# Design review: a minibinder against a PDZ domain-containing protein

The target, a PDZ domain-containing protein from Acidipila sp. EB88, poses a mixed chemical problem. Its site offers a strand edge with backbone groups free to pair, a greasy patch of small and branched residues beside it, and scattered charges of both signs around the rim. A binder has to satisfy all three at once. PDZ domains commonly bind peptides by adding a strand at such an edge. Everything below is computed, not measured: a model predicted the complexes, and the shifts in binding are its scores of those predicted interfaces.

Target sequence: MAEFFGVHTRGGLLVTVVNAGSPAANAGLAAGDVIVRASNRPVNSRSALAHAIRIGKGDAIPLAVLRDHREFILTLLPEKRKKF

Starting binder sequence: SSEEEEEEEEDEDLTIDEMERRVIRFLEDLMRGRPVPPPVFRMPESLMSPRALDIMRRYFRRFDEMRRRGASVEEVRRAAREMFRELREALRQQ

Folding the sequences together gives this model.
Amino acid sequence: MAEFFGVHTRGGLLVTVVNAGSPAANAGLAAGDVIVRASNRPVNSRSALAHAIRIGKGDAIPLAVLRDHREFILTLLPEKRKKF
Amino acid sequence: SSEEEEEEEEDEDLTIDEMERRVIRFLEDLMRGRPVPPPVFRMPESLMSPRALDIMRRYFRRFDEMRRRGASVEEVRRAAREMFRELREALRQQ
């Protein structure tokens, strides 16, 4: 493969609402957070985030989130039924 | 049947006017109990400043509070317009 892919890192994804009991809530996301990376890859679209979740195959994925002028790593466990 | 124009522009930043229209539409639909798209919005790079991020965080907390208490669509629309007024002011001062 001779193709090089550019990385588009301008902006991020604003979290607008976090429903109780959702994977976002369990990860500690809050409304107003901005997701800038998922699995150490830039995300600036809903499709990029969905892709990162799909590639993770239901495993936990790290999200880099901007909040309070700081970047934090939060762990997202996508919605998946687990028996415990 | 036609292509979704909004999603076909993923590689271009929205103007603040376009973002305002999309955010207000999202909030109106949310308050009416209508289906809404996934709860993330693409952020233009111009709003990735500390001040703009602080403004948005304060207002989105307020929107969630308004949703829980059953505030009217008109109240949330007015608050959203307030947020964008502050965001525009922040952009002018930077």

In the starting design, binder residues 39, 41 and 43 paired backbone to backbone with target T16, L14 and G12. Binder F60 sat on target L14, T16 and A31, M48 and L53 reached target V34, and R57 formed a salt bridge with target D68. This design was the first baseline.

1. The first trial tested E45L + R57N. Loop residue E45 had packed against target R10, and helix residue R57 had held the salt bridge with target D68. The affinity of the E45L + R57N variant, set against the baseline, was predicted to come out about even, so neither substitution was kept. L45 still covered R10, while N57 made only slight contact around D68. Asparagine has no charge to pair with D68, but the model charged little for that, at least in this pairing.

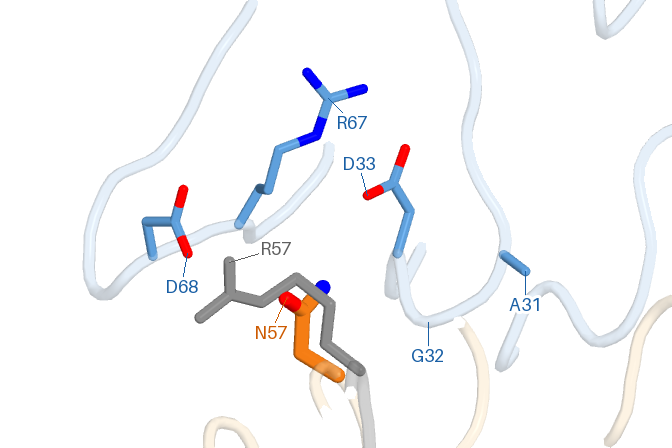
R57N with target A31, G32, D33, R67 and D68; the old side chain is gray, the new one orange and the target's residues blue. Here and below, any dashes link polar atoms that lie close in one sampled model; the text follows the consensus of the predictions, so the two can differ.

2. The second trial tested P38D + R57T on the same baseline. P38, in the loop before the pairing strand, had packed on target R46; R57 had bridged to D68. Relative to the baseline, predicted binding persisted roughly unchanged, and the baseline stood. D38 gained salt bridges with target R46 and K83, and the T57 side chain hydrogen-bonded to the backbone of G32. Binder R61 now paired with D68, which may have offset the charge lost at 57.

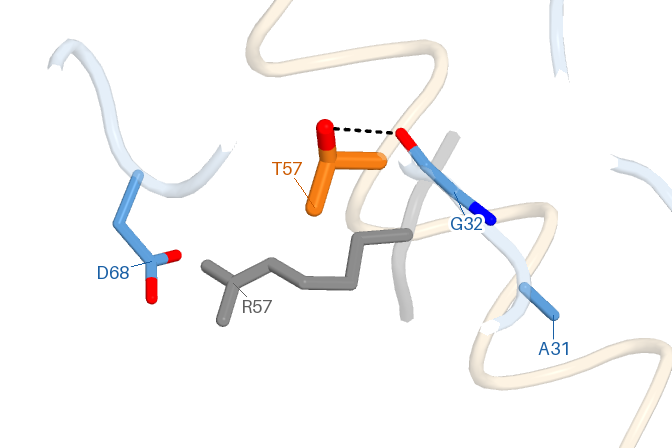
R57T with target A31, G32 and D68.

3. The third trial tested P38T + P39T. P38 had packed on target R46; P39 had packed on V17 and bonded through its backbone to T16. After P38T + P39T, the binder was predicted to show a gain in affinity over the baseline, and both threonines were carried forward. They repeated the contacts of the prolines almost exactly, and binder L30 newly reached V17. The contacts do not clearly explain the gain.

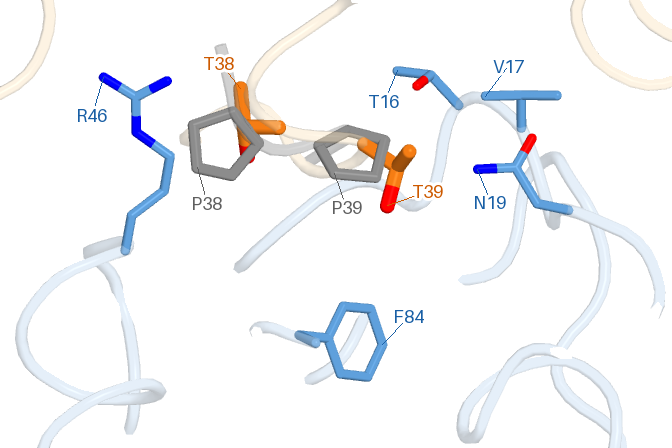
P38T + P39T with target T16, V17, N19, R46 and F84.

4. The fourth trial tested P37K + T39L. P37 had made no steady contact with the target, while T39 had packed on V17 and held backbone bonds to T16. As a variant of the baseline, P37K + T39L was predicted to be about as effective a binder, and neither was kept. K37 still touched nothing steadily. L39 kept the backbone bonds but lost its packing on V17, so the larger greasy side chain brought no visible benefit.

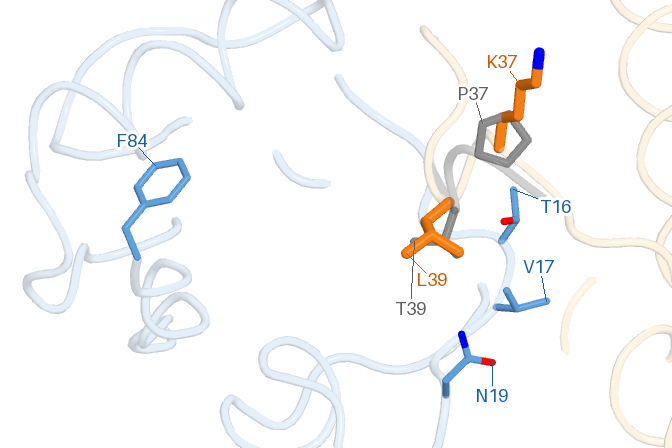
P37K + T39L with target T16, V17, N19 and F84.

5. The fifth trial tested F41L + F60M. F41 had paired through its backbone with target L14, and F60 had covered L14, T16 and A31. The affinity of the F41L + F60M variant, set against the baseline, was predicted to come out behind, and both were dropped. L41 kept the pairing and M60 even added G32, but the binder shifted on the target and T38 left R46. Losing two aromatic side chains may have loosened the fit; the trial cannot say which mattered more.

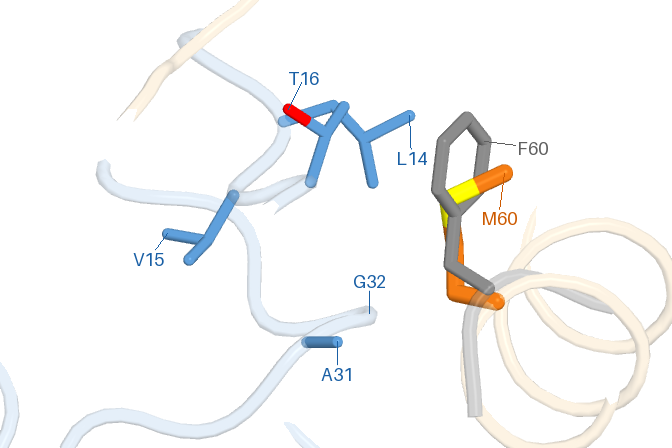
F60M with target L14, V15, T16, A31 and G32.

6. The sixth trial tested R42W + M43G + F60I. The R42 side chain had hydrogen-bonded to the backbone of target N44, M43 had paired with G12 and packed on G12 and L14, and F60 had covered L14, T16 and A31. Relative to the baseline, predicted binding deteriorated sharply, and nothing was kept. The model could not settle on a reliable placement for this variant, so its new contacts cannot be read. Glycine's lack of a side chain at 43 is one plausible contributor among three.

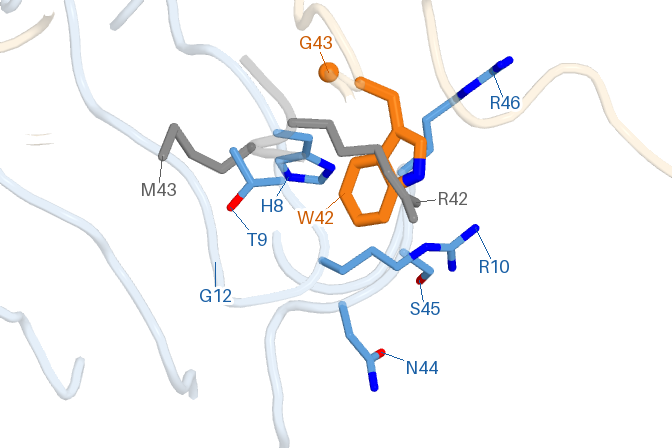
R42W + M43G with target H8, T9, R10, G12, N44, S45 and R46.

7. The seventh trial tested M48H + Q94V. M48 had packed on target G11 and V34; Q94, near the end of the chain, had no steady contact. After M48H + Q94V, the binder was predicted to show a large loss in affinity relative to the baseline, which was retained. H48 turned to T9, R10 and G11 and gave up V34, while V94 still touched nothing. The likely reason is that histidine, more polar than methionine, suits greasy V34 poorly.

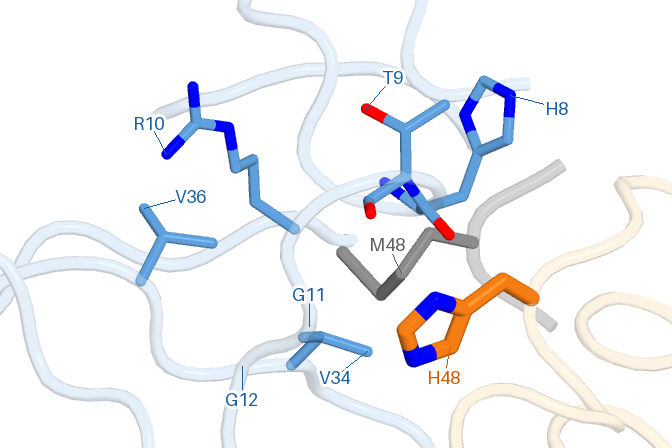
M48H with target H8, T9, R10, G11, G12, V34 and V36.

8. The eighth trial tested D11Q + R57K + D64E. D11 had no steady contact, R57 had packed on target G32 and bridged to D68, and D64 had only grazed V17 and A31. As a variant of the baseline, this triple was predicted to be an equally effective binder, near enough, and it was not kept. K57 preserved the bridge to D68, as expected when one positive charge replaces another, and the other two positions stayed marginal.

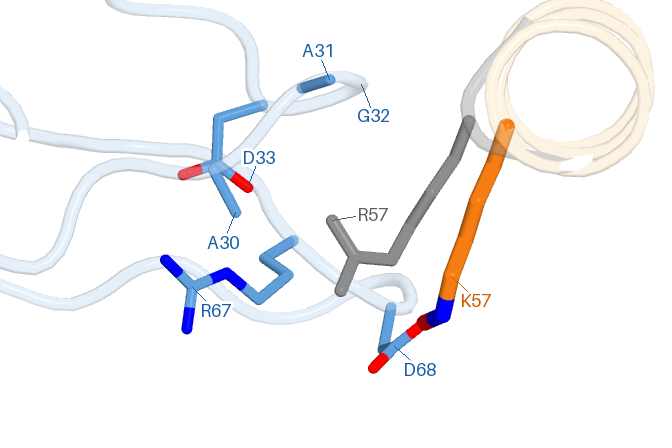
R57K with target A30, A31, G32, D33, R67 and D68.

9. The ninth trial tested F60L + D64M. F60 had covered target L14, T16 and A31, and D64 had grazed V17 and A31. The affinity of the F60L + D64M variant, set against the baseline, was predicted to come out roughly even, and the baseline stayed. L60 held L14 and T16 but lost A31, while M64 packed on V17. The added greasy contact at 64 may have compensated for the smaller side chain at 60.

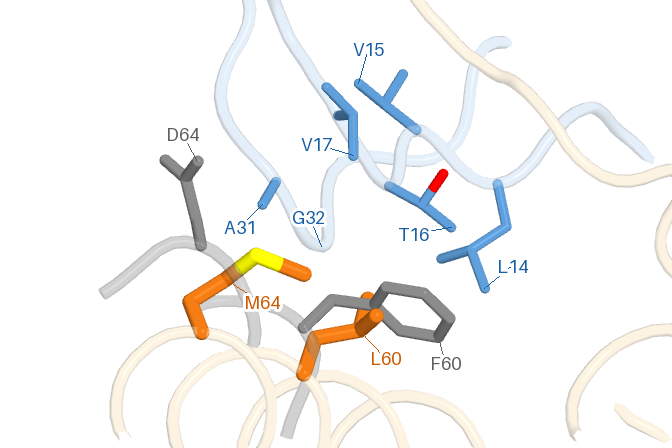
F60L + D64M with target L14, V15, T16, V17, A31 and G32.

10. The tenth trial tested R57M + F60N. R57 had packed on target G32 and bridged to D68; F60 had covered L14, T16 and A31. Relative to the baseline, predicted binding deteriorated, and both were dropped. M57 still lay against D68 but without a charge, and N60 touched A31 and G32 while losing L14 and T16. Polar asparagine is probably a poor substitute for phenylalanine on that greasy surface, though R57M may have contributed.

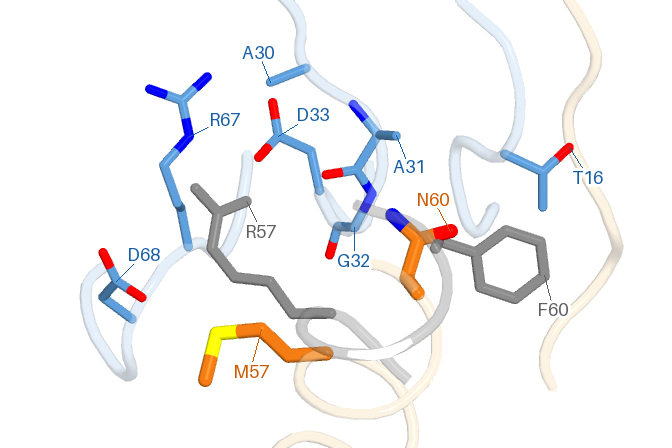
R57M + F60N with target T16, A30, A31, G32, D33, R67 and D68.

11. The eleventh trial tested F41K + R57G. F41 had paired through its backbone with target L14, and R57 had packed on G32 and bridged to D68. After F41K + R57G, the binder was predicted to show a gain in affinity over the baseline, and both became part of it. K41 kept the pairing and its side chain packed on T16; G57 barely met the target. Binder E10 also gained a salt bridge with target R46, a favorable match of charges that may account for some of the gain.

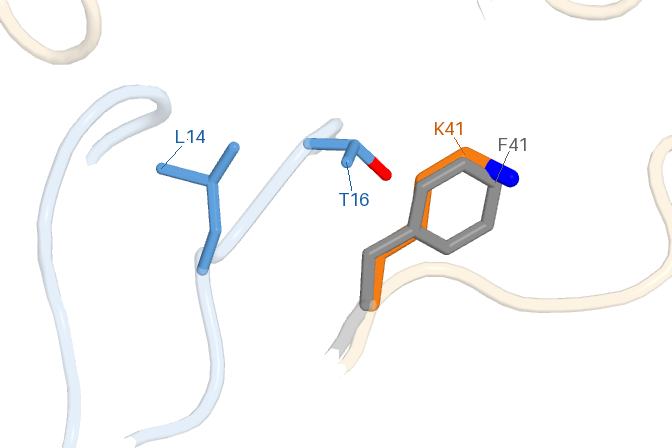
F41K with target L14 and T16.

12. The twelfth trial tested G57A + F60M + R67L. G57 had grazed target A31 and G32, F60 had packed on L14 and T16, and R67 had packed on V17. As a variant of the baseline, this triple was predicted to be a much weaker binder, and none of it was kept. M60 moved to A31 and G32, L67 lost its contact, and T38 left R46. The loss of F60's aromatic cover over L14 and T16 is a reasonable suspect, but not an isolated one.

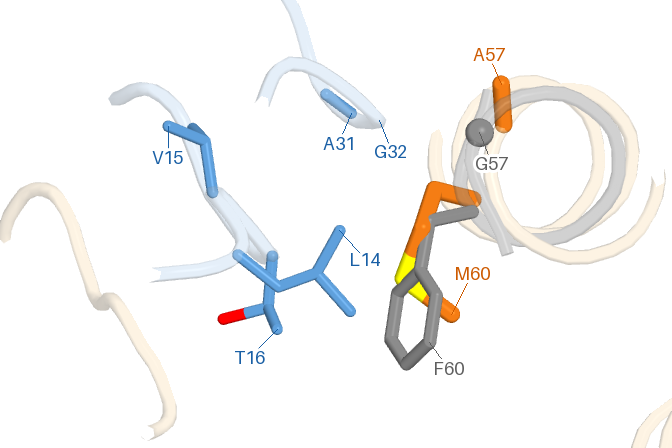
G57A + F60M with target L14, V15, T16, A31 and G32.

13. The thirteenth trial tested E8A + R61V. E8 had only brushed target R46, whereas R61 had formed a salt bridge with D68. The affinity of the E8A + R61V variant, set against the baseline, was predicted to come out far behind, so the baseline was unchanged. A8 touched nothing steadily, and V61 merely grazed A31. Valine cannot answer the charge of D68, which probably hurt.

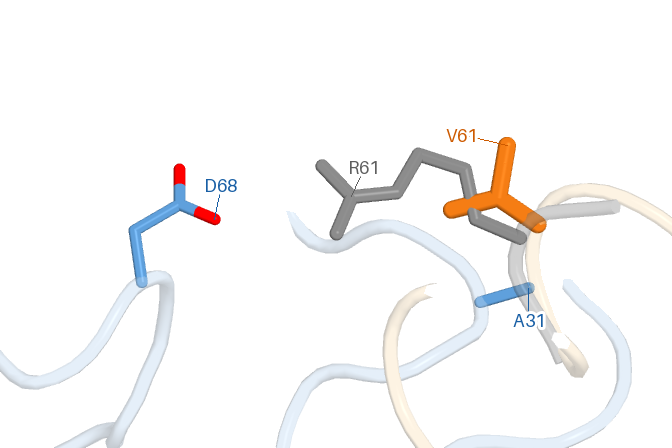
R61V with target A31 and D68.

14. The fourteenth trial tested E45R + L53I + R61P. E45 had packed on target R10, L53 on V34, and R61 had bridged to D68. Relative to the baseline, predicted binding deteriorated greatly, and all three were dropped. R45 drew away from R10, I53 packed on V34 and L66, and P61 packed on A31. Two charge matches were spoiled, with like facing like at 45 and no partner for D68 at 61, a likely but unseparated cause.

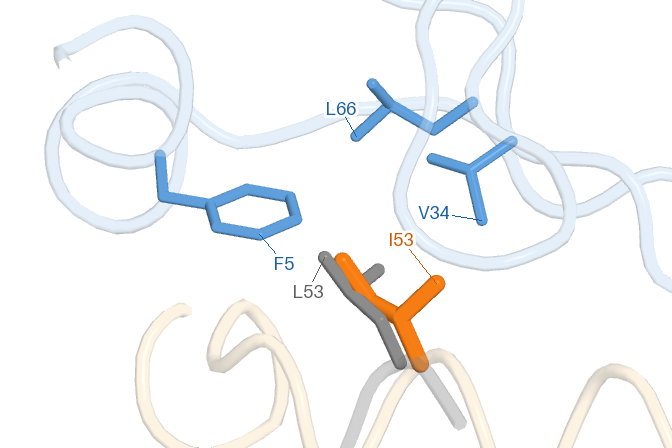
L53I with target F5, V34 and L66.

15. The fifteenth trial tested T38D + M43N. T38 had packed on target R46; M43 had paired with G12 and packed on G12, L14 and V34. After T38D + M43N, the binder was predicted to show a large loss in affinity relative to the baseline, which again stood. D38 formed a salt bridge with R46, but N43 lost the pairing and only skimmed H8 and T9. Polar asparagine probably fitted the greasy surface poorly.

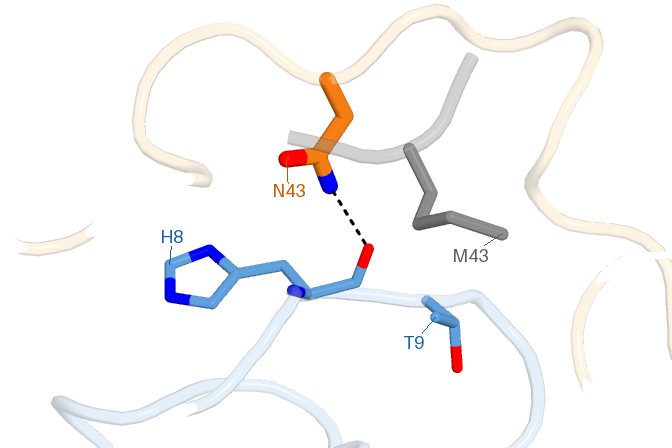
M43N with target H8 and T9, the old binder laid onto the new pose.

16. The sixteenth trial tested P37K + M43V + L53V. P37 had no steady contact, M43 had paired with target G12 and packed on G12, L14 and V34, and L53 had packed on V34. As a variant of the baseline, this triple was predicted to be a stronger binder, and all three were carried forward. K37 just grazed K83, V43 kept the pairing and its packing on G12 and L14, and V53 moved to L66. Valine's smaller greasy side chain may suit this surface, though no single substitution can claim the gain.

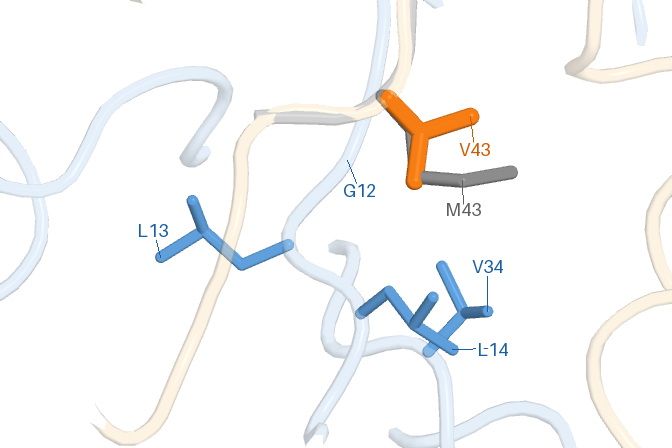
M43V with target G12, L13, L14 and V34.

17. The seventeenth trial tested T39N + K41Q. T39 had packed on target V17 and bonded through its backbone to T16; K41 had paired with L14 and packed on T16. The affinity of the T39N + K41Q variant, set against the baseline, was predicted to come out about even, and neither was kept. N39 added hydrogen bonds to T16 and R46, while Q41 kept only its pairing with L14. New polar contacts at 39 may have balanced the lost packing at 41.

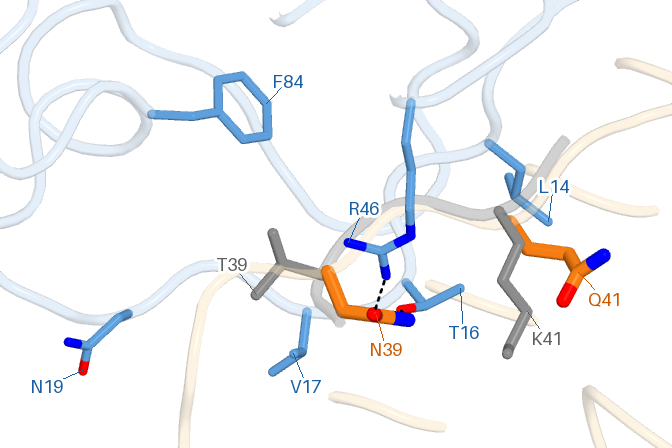
T39N + K41Q with target L14, T16, V17, N19, R46 and F84.

The best design was therefore the one from trial 16, carrying P37K, P38T, P39T, F41K, M43V, L53V and R57G. It was predicted to bind far better than the start, and the model was confident in its interface.

Final binder sequence: SSEEEEEEEEDEDLTIDEMERRVIRFLEDLMRGRPVKTTVKRVPESLMSPRAVDIMGRYFRRFDEMRRRGASVEEVRRAAREMFRELREALRQQ

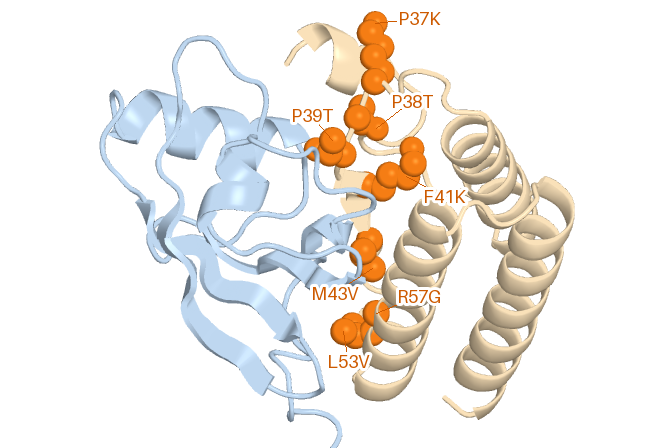
The whole final complex, target pale blue and binder pale orange, with the side chains that differ from the start as orange spheres.

The predictions favor a binder that pairs its strand with target G12, L14 and T16 and keeps a greasy side chain at 43: methionine served and valine sat in the best design, while glycine and asparagine appeared only in heavy losses. Position 60 favors phenylalanine over L14 and T16. Leucine held even beside D64M, but methionine, isoleucine and asparagine all came in losing combinations. Position 48 favors methionine against V34, since histidine fared badly beside a change that touched nothing. Position 53 accepts leucine or valine; isoleucine was tried only in a losing triple.

Arginine at 61 is worth keeping opposite D68, as both replacements accompanied large losses. Position 57 is more forgiving, having taken asparagine, threonine, lysine and glycine without a predicted penalty. Lysine suits 41 and threonine suits 38 and 39, though each gain came with company. What to avoid, on this evidence, is polar or missing side chains on the greasy patch, and positive charge at 45 near R10.